# Antibody substitutions against a CbrC family protein

The starting design was an antibody Fv modelled against a largely helical, acidic face of a CbrC family protein from Pectobacteriaceae. Its heavy chain (HC) made most of the contacts, with a small contribution from the light chain (LC).

Target: MPNPFTASWSRSGNLLCHGNWIIHYQGRVFELPEKYREQHLGTLGIYSVIDPDDELYRDGLDEDDWILENVDWLADCFELHQVPIEECYFRFFYQAVNPQDWRCTSCAGCM

Starting design: VH: QVQLVQSGAEVKKPGASVKVSCKAFGYTFRSSAIHWVRQAPGQGLEWVGWILFLIGMKNYAQKFQGRVTMTRDTSISTAYMELSRLRSDDTAVYYCARELRKRPDDQIWGQGTMVTVSS VL: DIQMTQSPSSVSASVGDRVTIACRASESINTELNWYQQRPGKAPQLLIYAASNLASGVPSRFSGSGSGTDFTLTINSLQPEDFATYYCQQHYSFLYTFGGGTKLEIK

Structure prediction before any mutation:
């Protein structure tokens, strides 16, 4: 079954820290709780696979650990958006998000 | 007031399978890990695996990989452990235990289910 | 898997004695260790969680200590109901393991 989630981050480059998650489930908008909308979700991230010693990704969680830490709030989200409460959908969510889960250095004070 | 009630004792022949149930009364399992632990007569405790009740995510001890299946039915607050290709050294009392991930001291154990494997 | 080694395998003691039971992990588990008490014919009961925290309703004569690989359960002033088997169990990994148990017998 292809992954029913798609995820992207709304900004790039020097505006990276000012972005938000854009996530769809089966083509319909999937909204995160307010406190997660504008920050990374703590997955490993794609860069940690390329450079596992990067300090910004040091505390990122692999799929199993991430699901365990986030299952309660994500289940509430799934319920709201009529996503089945089943392990494979939690794994699909992680797999969609993880490649897009960038870290940025906060530089809001640079302006 | 929360209880875990397990299915009754089973006698099986080698090569058969057994499925033990663990039903919660007085509380839903939503945020619970359900552990299965066995104890052969006169022996110590042996962890078999766990299932995260809400989503069915599971992990099994390596010794049981390929022979154990843990499932759950959220509509009746019941967890199951099935062990296949039984042999005499699978004779044991099988316990289920609920662990709340956010309250590690809040554990509830079932009464145990004796499974006897004899030819 | 992380292996848990308990010692001694059994101990004889009298009411009022102080008993110490050891548990060693094959690799560091920080403080992710539980202690259980099991009375004959009964399911195990949690005594100590996170190495040193008493579970609800557990008498203060029980205490736990240790971190890393070496852990200790101490029972001060044994009572008749304390004669049971005690198990350590790590929860540092997703693949939990128990120690072999320590049987505490009346002298």
């Amino acid at each position: 079954m292809p992954n029913p989630f798609t995820a992207s981050w709304s900004r790039s480059g020097n505006l990276l820290c000012h972005g938000n998650w854009i996530i769809h489930y089966q083509g319909r908008v999937f909204e995160l709780p307010e406190k997660y909308r504008e920050q990374h979700l703590g997955t490993l991230g794609i860069y940690s696979v390329i450079d596992p010693d990067d300090e910004l990704y040091r505390d990122g969680l692999d799929e199993d650990d991430w699901i365990l830490e986030n299952v309660d709030w994500l289940a509430d989200c799934f319920e709201l958006h009529q996503v089945p409460i089943e392990e494979c959908y939690f794994r699909f969510f992680y797999q969609a998000v993880n490649p897009q889960d960038w870290r940025c250095t906060s530089c809001a004070g640079c302006m | 007031q929360v209880q875990l009630v397990q299915s009754g004792a089973e006698v099986k022949k080698p090569g058969a399978s057994v499925k033990v149930s663990c039903k919660a009364f007085g509380y839903t399992f939503r945020s619970s890990a359900i552990h299965w632990v066995r104890q052969a007569p006169g022996q110590g405790l042996e962890w078999v695996g766990w299932i995260l009740f809400l989503i069915g995510m599971k992990n099994y001890a390596q010794k049981f990989q390929g022979r154990v299946t843990m499932t759950r039915d959220t509509s009746i607050s019941t967890a199951y452990m099935e062990l296949s290709r039984l042999r005499s050294d699978d004779t044991a009392v099988y316990y289920c235990a609920r662990e709340l991930r956010k309250r590690p001291d809040d554990q509830i154990w079932g009464q145990g289910t004796m499974v006897t494997v004899s030819s | 898997d992380i292996q848990m080694t308990q010692s001694p395998s059994s101990v004889s003691a009298s009411v009022g004695d102080r008993v110490t039971i050891a548990c060693r992990a094959s690799e560091s588990i920080n403080t992710e260790l539980n202690w259980y008490q099991q009375r004959p014919g009964k399911a195990p009961q949690l005594l100590i969680y996170a190495a040193s925290n008493l579970a609800s309703g557990v008498p203060s004569r029980f205490s736990g200590s240790g971190s890393g690989t070496d852990f200790t359960l101490t029972i001060n002033s044994l009572q008749p109901e304390d004669f049971a088997t005690y198990y350590c169990q790590q929860h540092y990994s997703f693949l939990y393991t128990f120690g072999g148990g320590t049987k505490l017998e009346i002298k």

Binder residues carry an HC or LC label, and numbering runs sequentially along each chain. CDR-H2 covered the target's hydrophobic side chains: HC W50 lay against L68, HC L52 against V71 and HC L54 against I85. HC I55 sat among V71, E87 and F90, while HC M57 stretched across D64, I67, L68 and E87.

Around this core, HC R30 formed salt bridges with target D76 and E79, HC S31 hydrogen-bonded to D72, and HC R101 to the backbone of L68. LC F94 rested on D65 and L68.

All structures and outcomes here were computed, and none was confirmed by experiment. Each variant was built from the running best and compared with it.

## HC L52→Y and HC I55→T

Both original residues touched target V71. HC I55 also contacted E87 and F90 and shared a backbone hydrogen bond with E87. The pair of substitutions was predicted to be very harmful. No reliable pose emerged, so there were no new contacts to read. A bulky ring and a smaller, polar side chain could each have disturbed the hydrophobic fit.

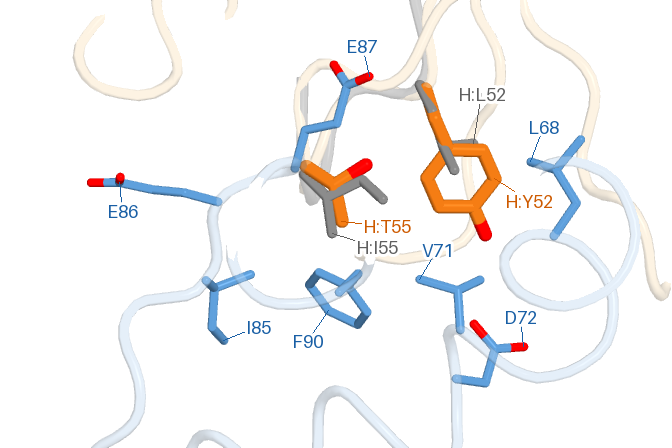
HC L52→Y and HC I55→T near target V71, E87 and F90, with old side chains gray, new ones orange and target residues blue. Here and below, any dashes link polar atoms that lie close in one sampled model; a bond that most other predictions lack is treated as absent in the text.

## HC Q107→N and LC A55→K

Neither HC Q107 in CDR-H3 nor LC A55 in CDR-L2 had a lasting contact with the target. Replacing them was predicted to be harmless, with no gain, and the starting design remained the running best. The new residues made no lasting contact either, so the added positive charge apparently found no acidic partner.

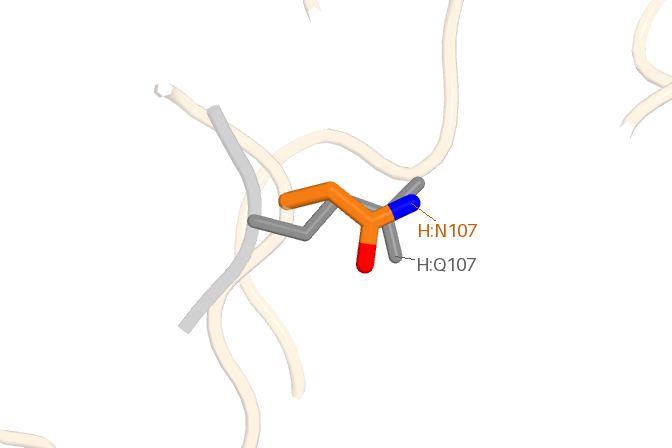
HC Q107→N, with the old binder laid onto the new pose and no target residue close enough to draw.

## HC S31→L and HC I55→L

Leucine replaced both the serine bonded to target D72 and the isoleucine lodged among V71, E87 and F90. The predicted effect was harmful. HC L31 only grazed D72. HC L55 kept V71 and F90 and reached I85 and E86, but lost E87 and its backbone hydrogen bond. Either the poorer contact with D72 or the different branching of leucine at HC 55 could have been responsible.

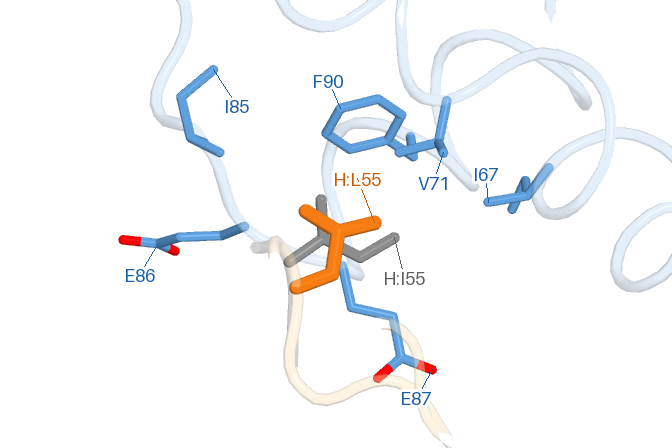
HC I55→L among target V71, I85, E86, E87 and F90.

## HC I55→V

This substitution trimmed a single carbon from the side chain facing target V71, E87 and F90. It was predicted to be severely harmful, and the antibody could no longer be placed with confidence. Valine retains the hydrophobicity and branching of isoleucine, so the likely problem was reach: this part of the target seemed to need the longer side chain.

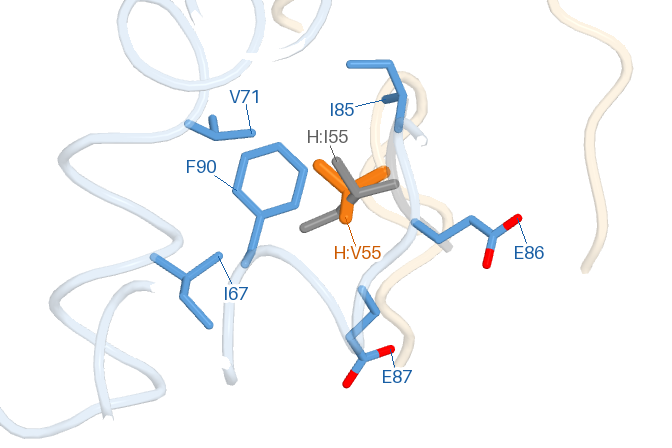
HC I55→V beside target V71, E87 and F90.

## HC A33→I

HC A33 in CDR-H1 made no consistent contact with the target. Isoleucine here was predicted to be helpful, and this variant became the running best. The larger side chain just brushed target L68. It may have filled space at the edge of the hydrophobic core or supported neighbouring binder residues, although so light a contact hardly explained the gain by itself.

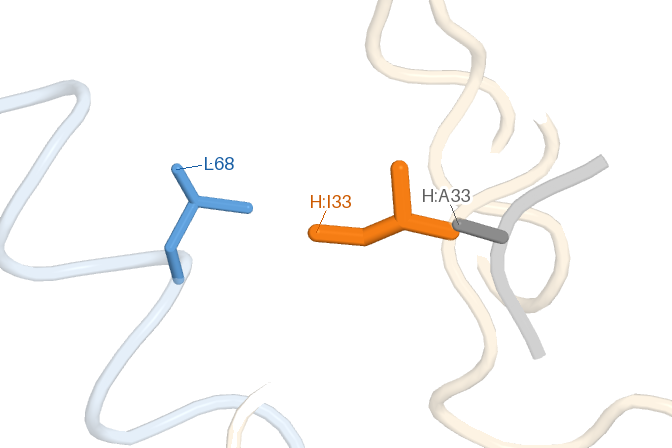
HC A33→I next to target L68.

## HC M57→Y and LC Y92→R

In the running best, HC M57 lay across target D64, I67 and E87, while LC Y92 in CDR-L3 had no stable partner. Together the substitutions were predicted to be strongly harmful. HC Y57 hydrogen-bonded to D64 and contacted L68 and E87, but no longer met I67; LC R92 remained unengaged. A rigid ring perhaps followed this surface less well than flexible methionine, though the variant did not separate the two changes.

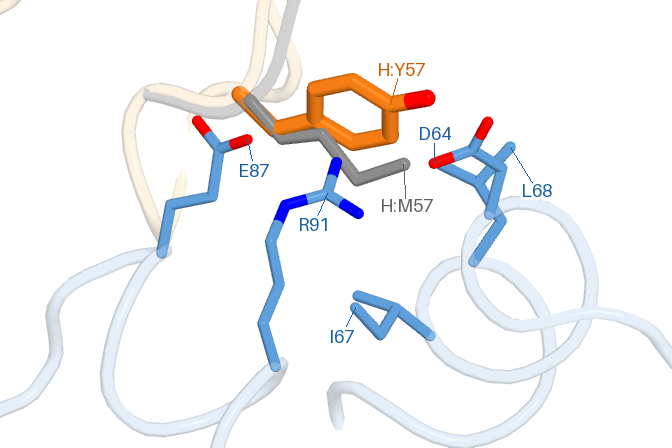
HC M57→Y among target D64, I67, L68 and E87.

## HC R30→F and HC G56→V

HC R30 paired with target D76 and E79, and HC G56 in CDR-H2 skimmed E87. This combination came out as very harmful in the prediction. HC F30 held no contact, while HC V56 still only skimmed E87. The salt bridges were gone, but that need not have been the cause, since a branched valine between HC I55 and HC M57 could have strained their loop.

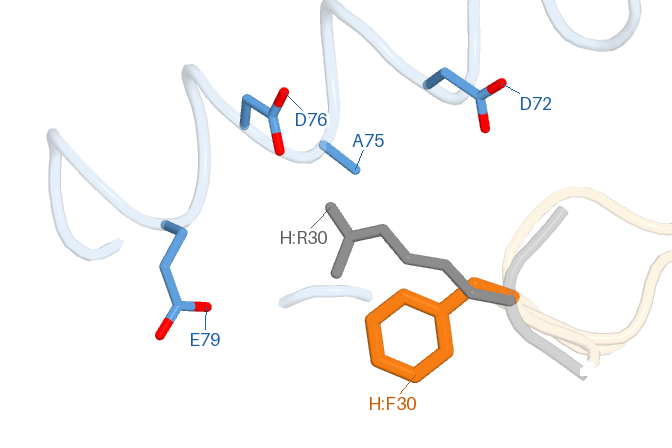
HC R30→F opposite target D72, D76 and E79.

## HC S31→T and LC F94→L

HC S31 had its hydrogen bond to target D72, and LC F94 leaned on D65 and L68. The prediction was helpful, and both substitutions joined HC A33→I in the running best.

HC T31 now pressed against target V71 and D72, and LC L94 reached D64 as well as D65 and L68. Nearby, HC R30 gained a salt bridge to D72, HC I33 settled onto L68, and HC I55 picked up I85. The extra methyl of threonine and the smaller bulk of leucine may together have let the surfaces sit closer.

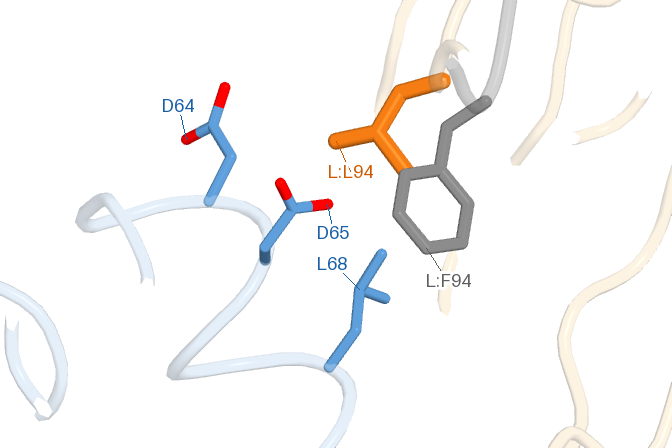
LC F94→L beside target D64, D65 and L68.

## HC R30→H and HC W50→V

By this point HC R30 bridged to target D72 and D76, and HC W50 still covered L68. Changing both was predicted to be highly harmful. Neither new side chain kept hold of the target, and the contacts of HC I33 with L68 and LC L94 with D64 also disappeared. Those wider losses suggested that the large indole had helped organize the packing around L68, although its share was not isolated.

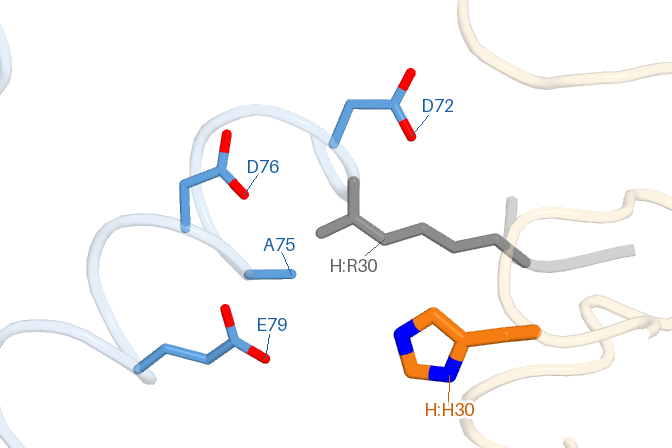
HC R30→H facing target D72, D76 and E79.

## HC R101→K and LC N30→G

HC R101 in CDR-H3 lay along target L68 and formed a salt bridge with E69; LC N30 in CDR-L1 had no regular contact. The exchange was predicted to be harmless but offered no advantage, so it was not kept. HC K101 touched L68 and E69 only lightly, and LC G30 added no contact. The firmer grip of arginine therefore seemed dispensable.

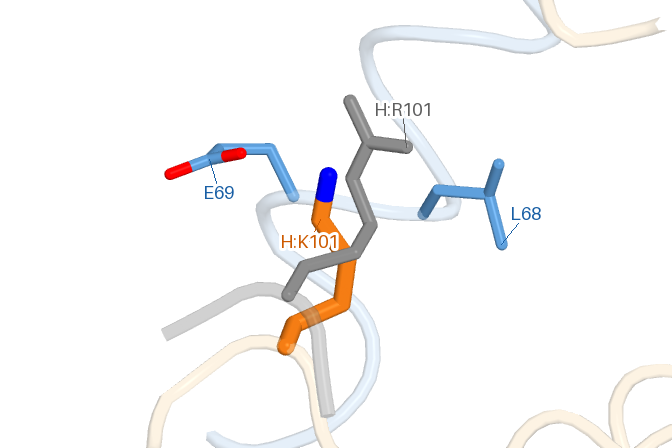
HC R101→K near target L68 and E69.

## HC R30→L and HC W50→G

This variant replaced the arginine paired with target D72 and D76 and removed the whole tryptophan side chain from L68. A large harmful effect was predicted. Neither position engaged the target afterwards. HC M57 traded D64 for L68, and HC I55 lost I85, as though CDR-H2 had shifted around a gap left by the indole.

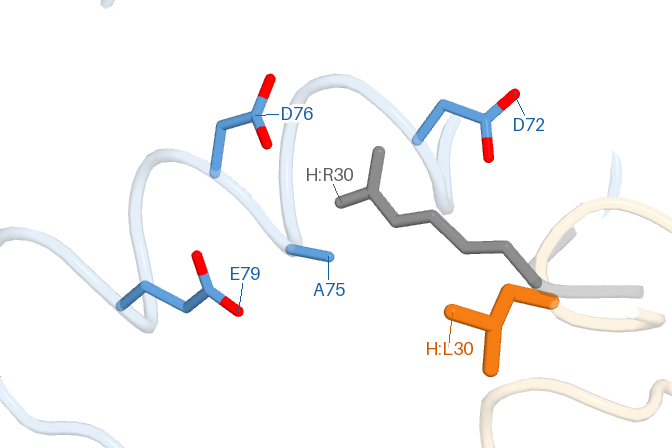
HC R30→L opposite target D72, D76 and E79.

## HC R30→P and LC Y92→R

HC R30, with its salt bridges to target D72 and D76, was changed alongside LC Y92, which had no persistent contact. The result was predicted to be harmless, and the running best stayed as it was. Neither new residue engaged the target.

The salt bridges could evidently be lost at little cost, at least with proline in their place. That shifted suspicion in the earlier pairs toward HC G56→V and the loss of HC W50. Tolerance of LC R92 here likewise pointed to HC M57→Y as the likelier problem in that pair.

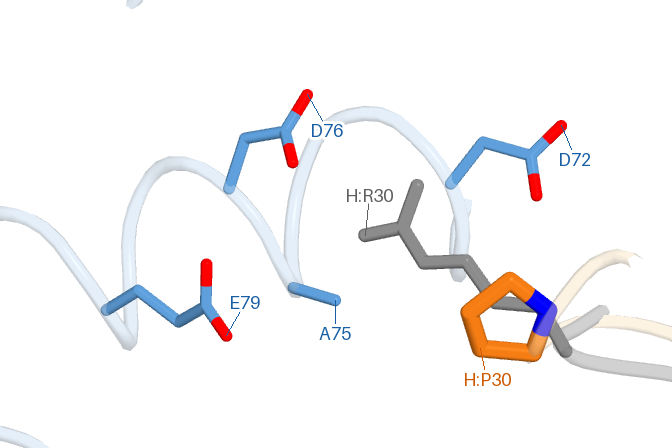
HC R30→P near target D72, D76 and E79.

## HC K102→N and LC N30→D

HC K102 in CDR-H3 made glancing contact with target E69, and LC N30 had no steady partner. These substitutions were predicted to be harmless, with no benefit to carry forward. Neither replacement held a contact, which probably explained why a more negative charge was tolerated at these positions.

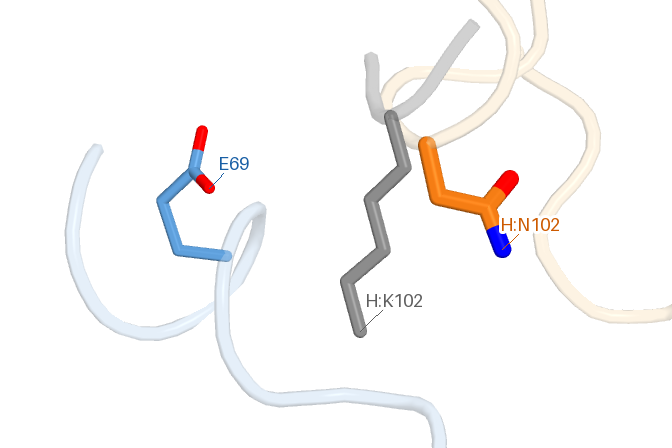
HC K102→N near target E69.

## HC F53→L and HC G56→A

Within CDR-H2, HC F53 had no sustained target contact and HC G56 only brushed E87. The pair was predicted to be helpful and entered the running best.

HC L53 and HC A56 touched the target no more than their predecessors had, but their neighbours shifted. HC L54 gained target V71 and HC M57 gained L68, while HC I33 and HC L52 let go of L68. The benefit plausibly came through the shape of the loop, with alanine small enough to fit where valine may not have. Neither substitution could be credited alone.

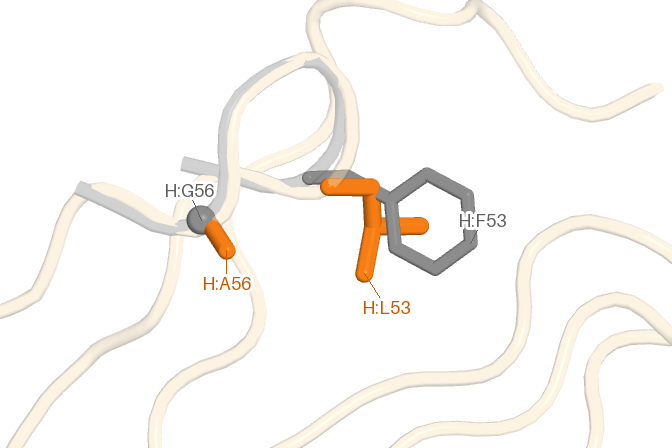
HC F53→L and HC G56→A, with no target residue close enough to draw.

## HC D105→E and LC L94→F

HC D105 in CDR-H3 had no stable contact, whereas LC L94 now sat on target D64 and L68. Lengthening the acid and restoring the phenylalanine was predicted to be harmful. HC E105 remained unengaged, and LC F94 met D65 and L68 but not D64. HC L54 also lost V71, and HC K102 lost a hydrogen bond to the backbone of E69. This agreed with a preference for leucine at LC 94, although both comparisons included a second substitution.

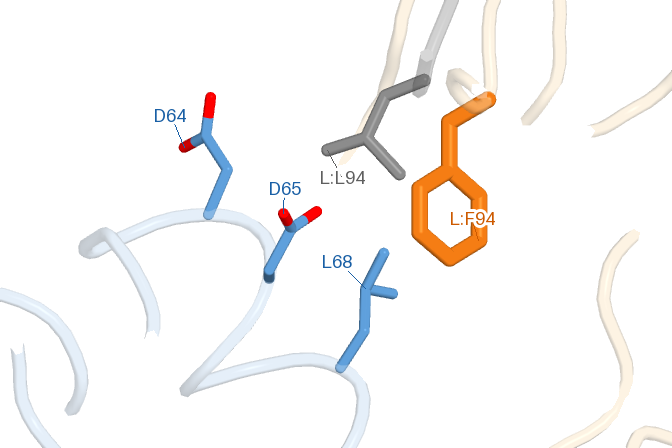
LC L94→F beside target D64, D65 and L68.

## HC S32→D and HC R103→D

Neither HC S32 in CDR-H1 nor HC R103 in CDR-H3 touched the target consistently. Aspartate at both positions was harmful in the prediction. The new residues made no lasting contacts themselves. HC T31 gained target V71, but HC L54 lost it, and HC K102 lost its bond to the E69 backbone. Extra negative charge facing an acidic surface may have been repulsive, or it may have altered the loops.

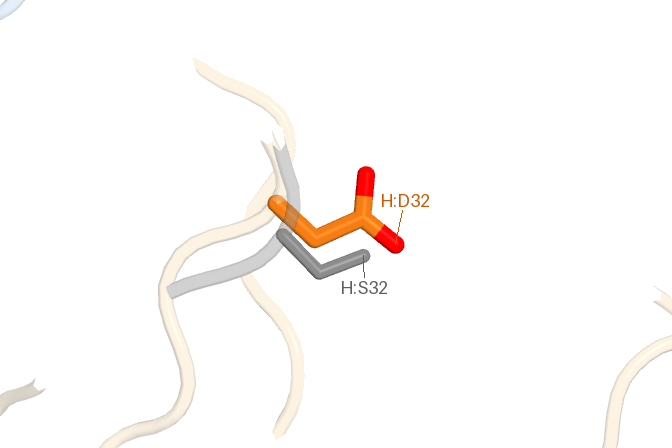
HC S32→D, with no target residue near enough to show.

## HC R30→L and HC W50→M

HC R30 now formed salt bridges with target D72, D76 and E79 and a hydrogen bond to the D72 backbone, while HC W50 remained on L68. Replacing them was predicted to be very harmful. Both positions lost contact, as did HC T31 with D72, HC L54 with V71 and HC M57 with L68. New contacts from HC L52 to L68 and from HC R101 to V71 and D72 did not compensate. Methionine, though hydrophobic, seemed a poor substitute for the broad, flat indole.

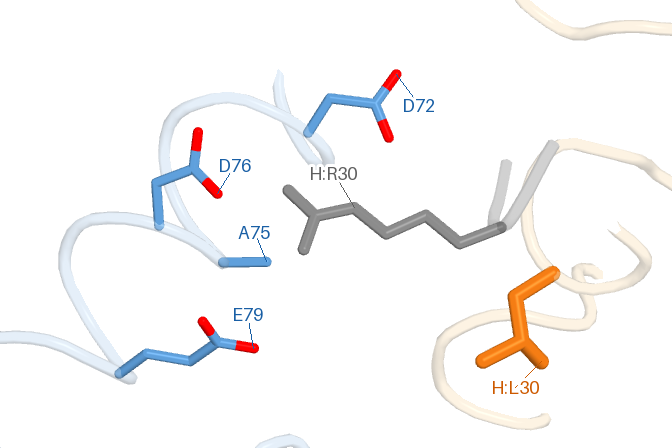
HC R30→L beside target D72, A75, D76 and E79.

## HC R30→Q and HC N59→L

The same arginine, tied to target D72, D76 and E79, was changed together with HC N59, a CDR-H2 residue with no regular contact. The predicted outcome was harmful. Neither new side chain engaged the target, and HC T31 lost D72 while HC L54 lost V71. Since proline had been tolerated at HC 30, lost charge was not a sufficient explanation. The arginine may have mattered more in this later design, or HC L59 may have unsettled CDR-H2.

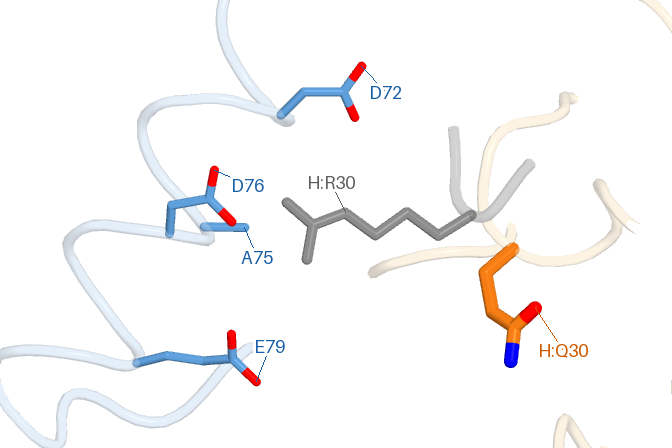
HC R30→Q facing target D72, D76 and E79.

## The final design: HC S31→T, A33→I, F53→L and G56→A with LC F94→L

The best design overall was the variant that added HC F53→L and HC G56→A to the earlier retained substitutions. It ranked far above the starting design, and its interface was predicted with confidence.

Final design: VH: QVQLVQSGAEVKKPGASVKVSCKAFGYTFRTSIIHWVRQAPGQGLEWVGWILLLIAMKNYAQKFQGRVTMTRDTSISTAYMELSRLRSDDTAVYYCARELRKRPDDQIWGQGTMVTVSS VL: DIQMTQSPSSVSASVGDRVTIACRASESINTELNWYQQRPGKAPQLLIYAASNLASGVPSRFSGSGSGTDFTLTINSLQPEDFATYYCQQHYSLLYTFGGGTKLEIK

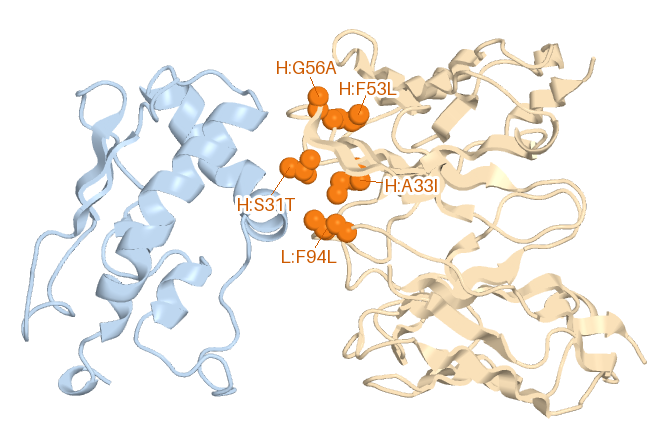
The final complex, with the target pale blue, the binder pale orange and side chains that differ from the start as orange spheres.

## What the predictions favored

The predictions favored a closely fitted hydrophobic surface over target I67, L68, V71, I85 and F90, supplied mainly by CDR-H2. The clearest preference was for isoleucine at HC 55, where even valine was very harmful. Paired substitutions also supported a broad tryptophan at HC 50, a flexible methionine at HC 57 and leucine at LC 94. HC L52 and HC L54 completed the cover over V71 and I85.

Predicted gains came from modest changes around that core: isoleucine at HC 33, threonine at HC 31 together with LC L94, and leucine at HC 53 together with alanine at HC 56. At the acidic rim, HC R30 and HC K102 supplied complementary charges, though each was replaced without cost in one variant.

The changes to avoid, on these predictions, were shortening HC I55 and, with less certainty about individual blame, replacing HC W50, putting tyrosine at HC 52 or HC 57, crowding HC 56 with valine, or adding acids at HC 32 and HC 103 together. Despite the target's many acidic residues, the fit of the hydrophobic core appeared to matter more than any single salt bridge.